The binder covers a surface of its target, a Phage-Barnase-EndoU-ColicinE5/D-RelE like nuclease 3 domain-containing protein from Eubacteriales, where largely hydrophobic strand residues adjoin a helical stretch bearing acidic side chains. All structures and outcomes here are computed, not measured, and may not reflect real binding.

Target: MNSHDNLFPVGIYNSLFNKILSITLPCGKIYQSGGLHKHISNRHPDCLKYLNSIPDIIDSPDYIGINPHEAKSIELVKKYDSNILVGIKLDLSKNYLYVASLYEISDAKVNRRLHGGRLKPFKKC

Starting binder, a nanobody: DVQLQESGGGLVQAGGSLRLSCAASGSVLDFVYMGWWRQAPGKEREFVARIGSAGYTRLADSVKGRFTISIDSAENTLALQMNRLKPEDTAVYYCFAYDLGYYWGQGTQVTVSS

Predicted structure:
Amino acid sequence: MNSHDNLFPVGIYNSLFNKILSITLPCGKIYQSGGLHKHISNRHPDCLKYLNSIPDIIDSPDYIGINPHEAKSIELVKKYDSNILVGIKLDLSKNYLYVASLYEISDAKVNRRLHGGRLKPFKKC
Amino acid sequence: DVQLQESGGGLVQAGGSLRLSCAASGSVLDFVYMGWWRQAPGKEREFVARIGSAGYTRLADSVKGRFTISIDSAENTLALQMNRLKPEDTAVYYCFAYDLGYYWGQGTQVTVSS
Repeated sequence: MNSHDNLFPVGIYNSLFNKILSITLPCGKIYQSGGLHKHISNRHPDCLKYLNSIPDIIDSPDYIGINPHEAKSIELVKKYDSNILVGIKLDLSKNYLYVASLYEISDAKVNRRLHGGRLKPFKKC
Repeated sequence: DVQLQESGGGLVQAGGSLRLSCAASGSVLDFVYMGWWRQAPGKEREFVARIGSAGYTRLADSVKGRFTISIDSAENTLALQMNRLKPEDTAVYYCFAYDLGYYWGQGTQVTVSS
């Protein structure tokens, strides 16, 4: 996504994410593109109601992790009625973090990823 | 660094309307969100509404359907349209902005008479 006219800050990347996950993403603003709504409505329409929660998910996730097949990325998970995953990626050409995805994952998948080490518990304080 | 200034408060009769504005020294679109808290005499501060830079809003249950929060990027202001005001809406209303921390305005008094 290369549209600067449609980038909106939606969160701050916590430096503790790097420490806990042993990664080196830039600590600064995380953006949402104007195209995220359409992307979510096409892929995960039942998650549109969680777009408003992205800043809260970034600020205080319950779990954090990485997808081993996704370079320069992080996954943030927060438990509401369902577990909501926010995927964040680094745009290499413009060097900024952006929300790439928003979708539900099951309790079973969260538990499997915790036991396998892909997800780790997180507490802000 | 960031300065926020509220305006638009005053005295209004119950059932009436007021529009609060908040001017910011930096761009209103550069914050993660902006919003309003209020504090009535003898009570703790109460969340009223917030709006993210992407346009998503959250309002307290006590004001849903009556208050609307918006950003005017051309005027570089945050606004709170308050309709169907009740005496219980009487409070000092504080503008806030969130980036790495919170920035607060000095507040504007809203008084709703019966």

Numbering is sequential along each chain, without an antibody scheme. In the binder's CDR1, Val32 lies against target Val10, Gly11, Ile12 and Pro55. In CDR2, Ser53 and Ala54 cover target Phe8, while Arg50 and Arg58 pair with target Asp56. In CDR3, Asp99 pairs with target Lys29 and Leu100 rests on target Ile12. This nanobody is the first working design.

In round 1, the model suggests that Y56V/T57V/R58Y lowers affinity. Beforehand, binder Tyr56 rests on target Leu51 and Asn52, the backbone of binder Thr57 hydrogen-bonds to that asparagine, and binder Arg58 pairs with target Asp56. The variant cannot be placed reliably. Losing an aromatic ring or a positive charge could each matter, and the swaps are dropped.

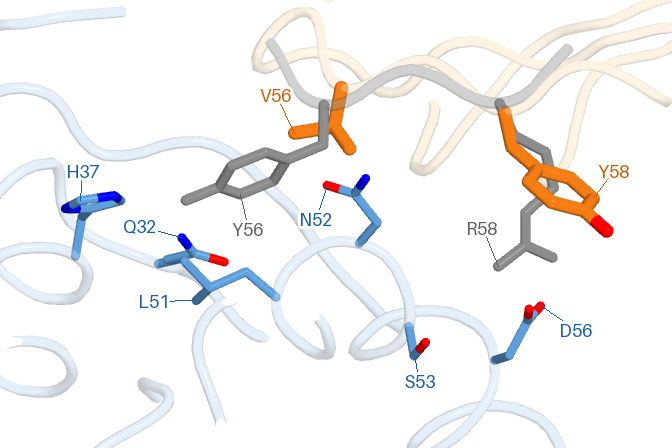
Y56V and R58Y near target Leu51, Asn52 and Asp56, with old side chains gray, new ones orange and target residues blue. The close-ups each come from a single predicted structure, whose polar contacts are dashed; a bond that most other predictions lack is treated as absent in the text.

With R50S in place in round 2, the binder is predicted to underperform the working design. No dependable pose emerges, but serine is short and neutral, so the likely cost is the salt bridge from binder Arg50 to target Asp56.

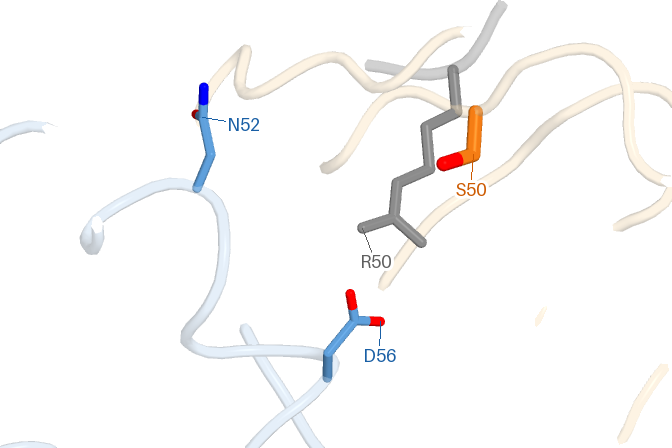
R50S beside target Asn52 and Asp56.

The expected effect of V32K/R50K/D99E, in round 3, is to weaken the interaction. R50K and D99E conserve the charges facing target Asp56 and Lys29 but alter their geometry, while V32K brings a charge to the hydrophobic patch around target Val10 and Ile12. With the new pose uncertain, no single swap can be blamed.

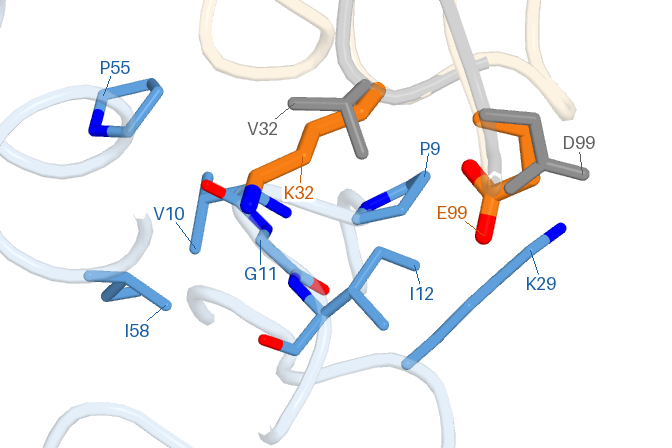
V32K and D99E laid onto the earlier pose, near target Val10, Ile12 and Lys29.

The L100Y mutant of round 4 should bind far more avidly than the working design. Leucine touches only target Ile12. Tyrosine keeps that contact, extends over target Gly28 and Lys29, and hydrogen-bonds to the lysine's backbone. A longer side chain with a polar tip appears to suit a site where hydrophobic surface meets accessible main chain. L100Y is carried forward.

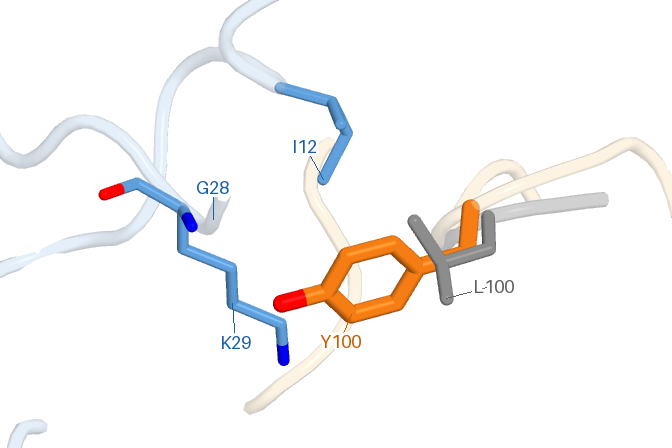
L100Y with target Ile12, Gly28 and Lys29.

For L29Y/V32I/A54W in round 5, the prediction is that binding falls sharply. Binder position 29 still only grazes target Pro9, the isoleucine adds contact with that proline, and the tryptophan reaches beyond target Phe8 to Gln32 and His37. More contact need not mean a better fit, and these contacts do not reveal which swap is costly.

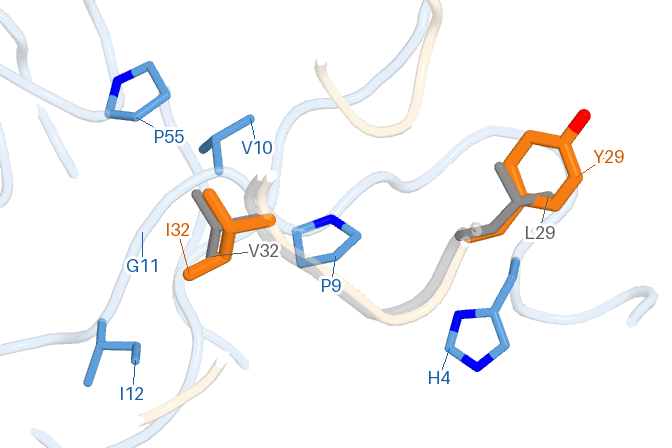
V32I and L29Y near target Pro9, Val10, Ile12 and Pro55.

In round 6, the model suggests that S53F leaves affinity far lower. Binder Ser53 lies against target Phe8 and Pro9 and hydrogen-bonds to the proline's backbone, whereas the new ring touches only target Phe8. The lost bond may contribute, as may bulk so close to the target strand.

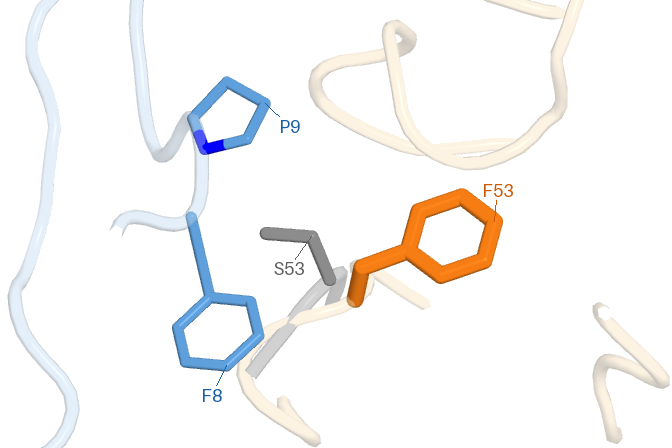
S53F beside target Phe8 and Pro9.

With L29Y alone in round 7, the binder is expected to roughly match the working design. Tyrosine, like leucine, merely brushes target Pro9, which makes it an unlikely sole cause of the loss in round 5. The swap is not retained.

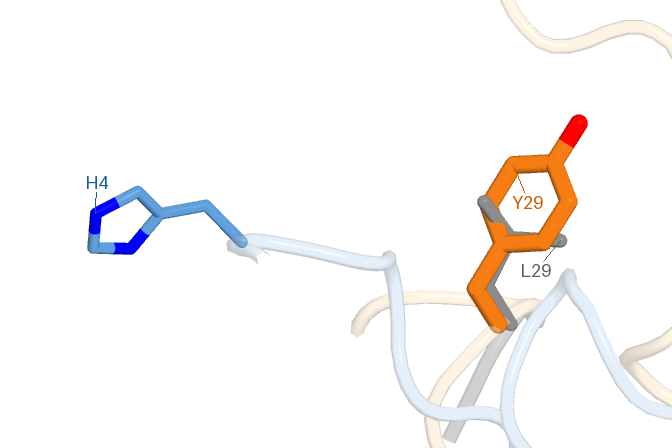
L29Y shown with target His4.

Round 8 brings A54K/D99F/Y100L, which is predicted to weaken the interaction greatly. The swaps put a charge beside target Phe8, remove the acidic partner of target Lys29 and take away the tyrosine that reaches its backbone. The variant has no trustworthy pose. Undoing round 4 probably accounts for part of the loss.

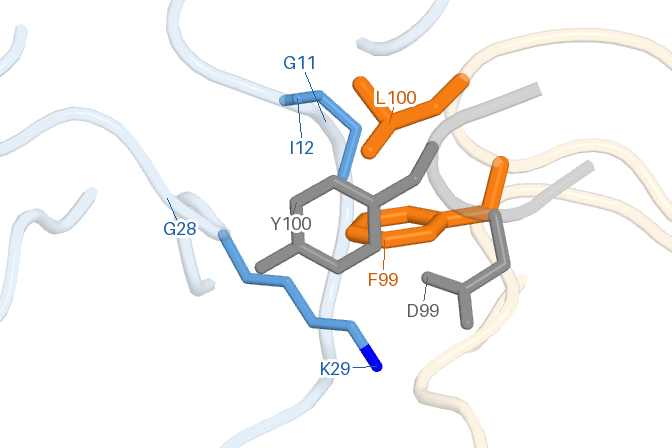
Y100L and D99F laid onto the earlier pose, near target Ile12, Gly28 and Lys29.

The V32I mutant of round 9 should bind far less avidly than the working design. Valine sits against target Val10, Gly11, Ile12 and Pro55, and with just one more carbon the binder can no longer be placed with confidence. This suggests a closely fitted site and offers an explanation for round 5.

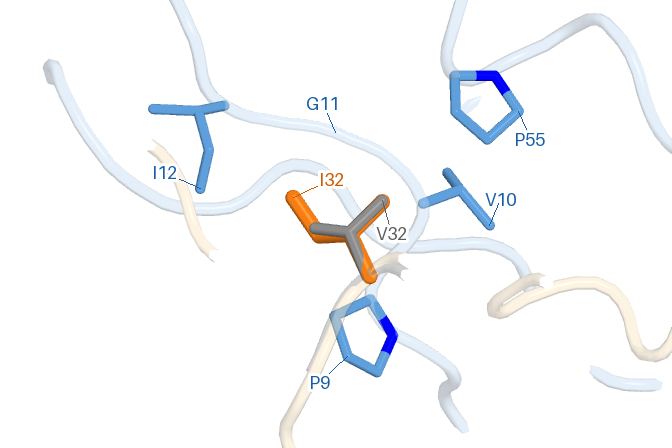
V32I laid onto the earlier pose, among target Val10, Gly11, Ile12 and Pro55.

For L29Y/S53G/A54W in round 10, predicted binding is up. Where alanine touches only target Phe8, binder Trp54 also covers target Asn6, Gln32, Ser33 and Gly34 and hydrogen-bonds to the glutamine's backbone. Binder Tyr29 now meets target Met1 and Phe8, while binder Gly53 gives up the serine's bond to target Pro9. Contact with target Pro55 passes from binder Val32 and Tyr33 to binder Tyr56. Glycine may let the loop seat the large indole, but the gain belongs to the set, and all three swaps are carried forward.

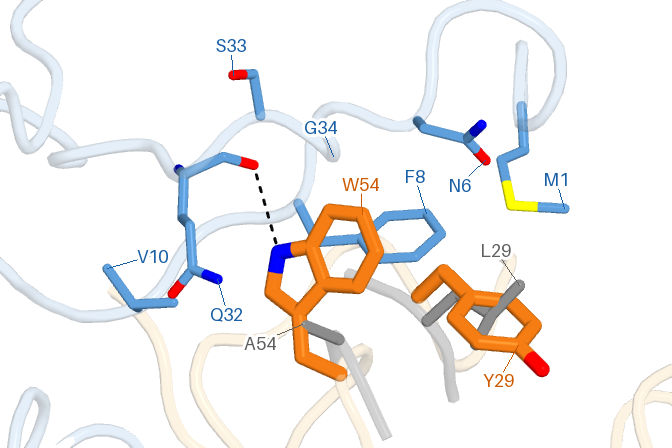
A54W and L29Y with target Met1, Asn6, Phe8 and Gln32.

In round 11, the model suggests that Y29L/W54A/R58K leaves affinity far lower. Lysine preserves the salt bridge to target Asp56, but leucine only skims target Pro9 and alanine retains just target Phe8. Removing the aromatic cover around that phenylalanine is the likelier cause.

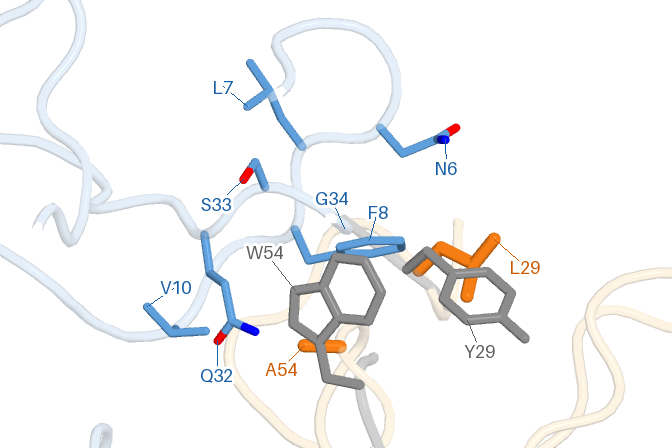
W54A and Y29L near target Asn6, Phe8 and Gln32.

With only R58K in place, in round 12, the binder is predicted to perform about as well as the working design. Either cation pairs with target Asp56, which points to the other swaps as the source of the preceding loss. Arginine stays.

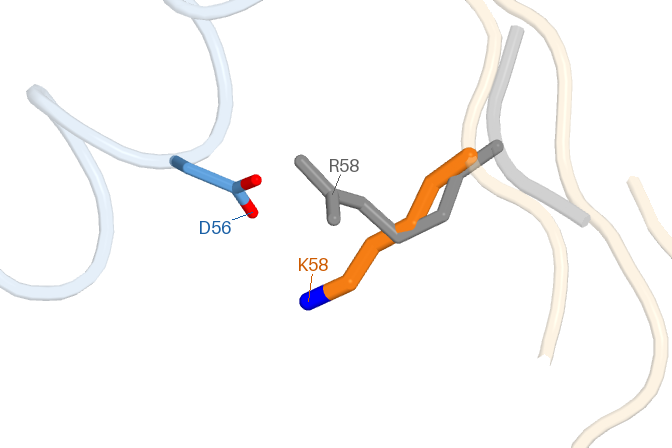
R58K beside target Asp56.

The computed effect of Y29V/G53I/Y56S, in round 13, is a much weaker interaction. The swaps remove the rings lying on target Met1 and Phe8 and on target Gln32, Leu51, Asn52 and Pro55, and put a branched side chain in place of glycine. Lost packing and crowding are both plausible, but no reliable pose is available to distinguish them.

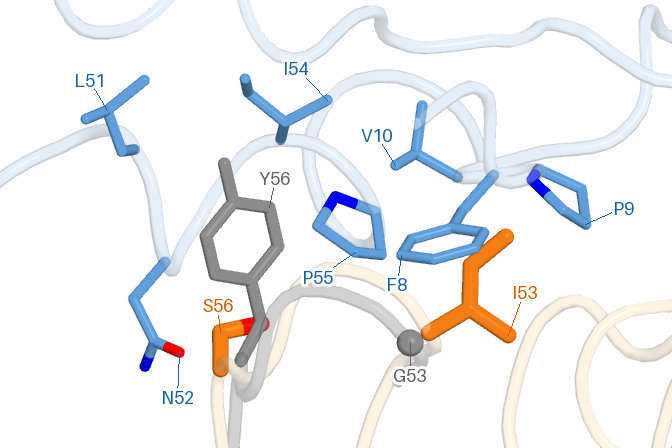
Y56S and G53I laid onto the earlier pose, near target Phe8, Leu51 and Asn52.

The G53W mutant of round 14 should bind much less avidly than the working design. Tryptophan makes fuller contact with target Phe8 than glycine does, while binder Asp99 loses its packing against target Lys29. Taken with S53F, this suggests that a large residue at binder position 53 disturbs how the rest of the binder sits.

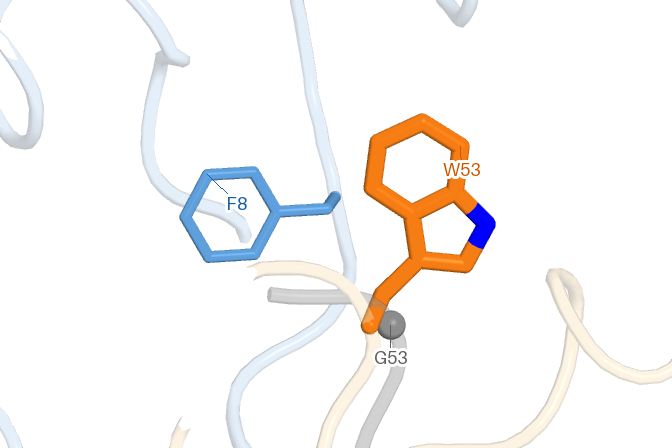
G53W beside target Phe8.

For S27F/Y56K/Y100D in round 15, modelled binding is steeply down. Binder Ser27 has no steady contact to lose, whereas the tyrosines cover the patches around target Leu51 and Ile12. Exchanging those rings for charges probably matters most, although the variant's placement is too uncertain to confirm it.

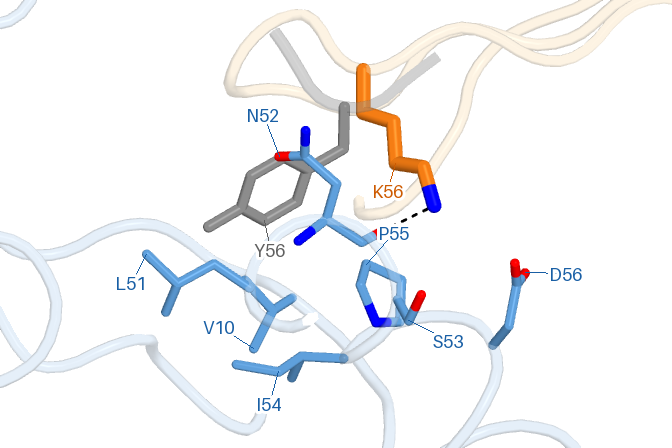
Y56K near target Leu51, Asn52, Pro55 and Asp56.

In round 16, the model suggests that W54P reduces affinity. Proline touches target Phe8, Val10 and Gln32 but loses target Asn6, Ser33 and Gly34, along with the backbone hydrogen bond. This single swap supports a role for the indole's breadth and its donor group, though proline may also constrain the loop.

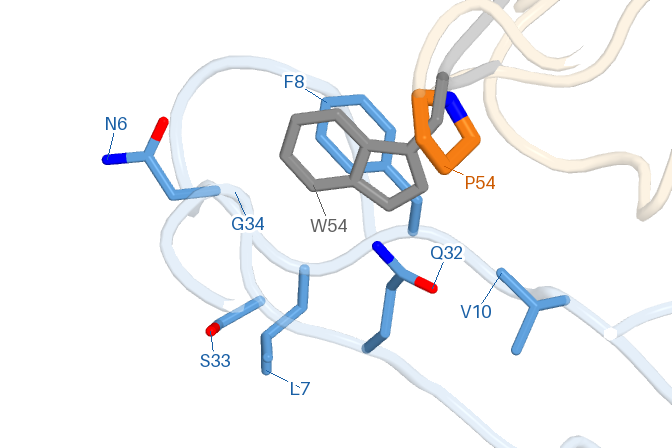
W54P with target Asn6, Phe8, Val10 and Gln32.

With Y56W in place in round 17, the binder should come out about level with the working design. Tryptophan keeps target Leu51 and Asn52 but relinquishes target Gln32 and Pro55, while binder Val32 and Tyr33 regain that proline. The changes may offset one another, and tyrosine is kept.

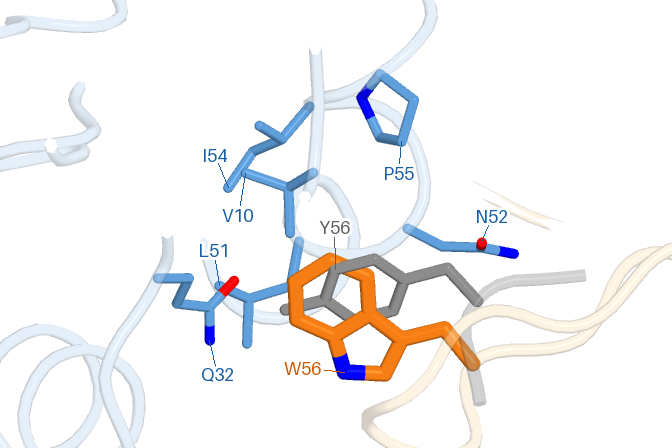
Y56W near target Gln32, Leu51, Asn52 and Pro55.

Round 18 brings Y98R, which is predicted to strengthen the interaction. The tyrosine rests on target Ile12, whereas arginine forms a salt bridge with target Asp59. Binder Val32 and Tyr33 return to target Pro55, and binder Arg50 regains a hydrogen bond to the backbone of target Asn52, while binder Tyr56 and Asp99 lose some packing. Matching more of the helix's negative charge appears to outweigh those losses, and Y98R is carried forward.

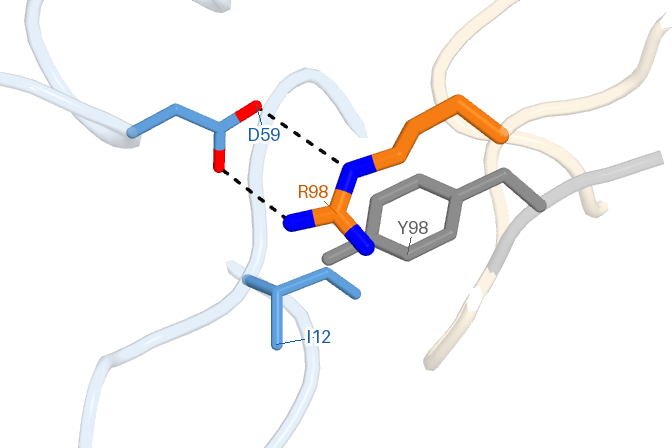
Y98R with target Ile12 and Asp59.

The F31L mutant of round 19 should bind much as the working design does. Both side chains make only glancing contact with target Pro9, so little seems to depend on the ring, and the swap is not adopted.

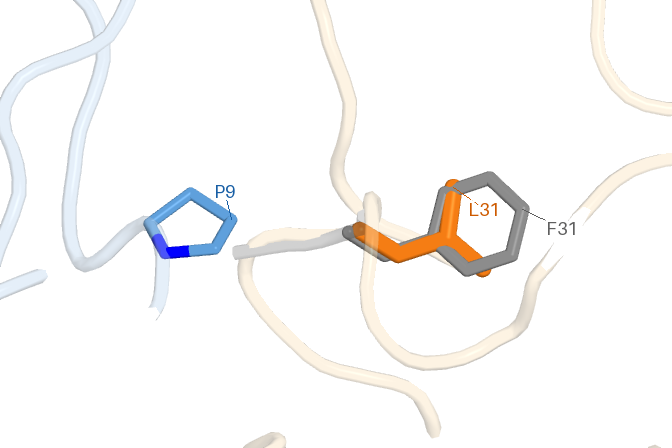
F31L beside target Pro9.

The best design overall is that of round 18, which carries L29Y/S53G/A54W/Y98R/L100Y. Its interface is modelled with confidence, and it is predicted to bind far better than the starting nanobody.

Final binder: DVQLQESGGGLVQAGGSLRLSCAASGSVYDFVYMGWWRQAPGKEREFVARIGGWGYTRLADSVKGRFTISIDSAENTLALQMNRLKPEDTAVYYCFARDYGYYWGQGTQVTVSS

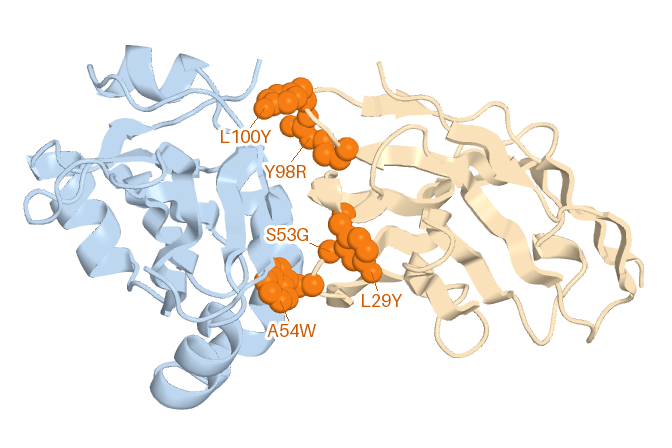
The whole final complex, with the target pale blue, the binder pale orange and side chains that differ from the start as orange spheres.

The predictions favor a binder that lays aromatic side chains over the target's strands and offers positive charge to its acidic helix. Binder position 100 prefers tyrosine to leucine across target Ile12, Gly28 and Lys29. Binder Trp54 spans target Phe8 and the Gln32 to Gly34 segment, a benefit seen alongside binder Gly53 and Tyr29, and binder position 56 accepts tyrosine or tryptophan against target Leu51 and Asn52. On the helix, binder Arg50 and either arginine or lysine at position 58 meet target Asp56, while binder Arg98 meets target Asp59. Binder Asp99 pairs with target Lys29, though its contribution is never tested alone.

Between these anchors, the predictions favor small residues on the binder: valine at position 32, where even isoleucine is costly, and glycine or serine at position 53. They disfavor adding bulk at either site, removing the cations that face the helix, and trading the interface aromatics for small or charged side chains at positions 54, 56 and 100.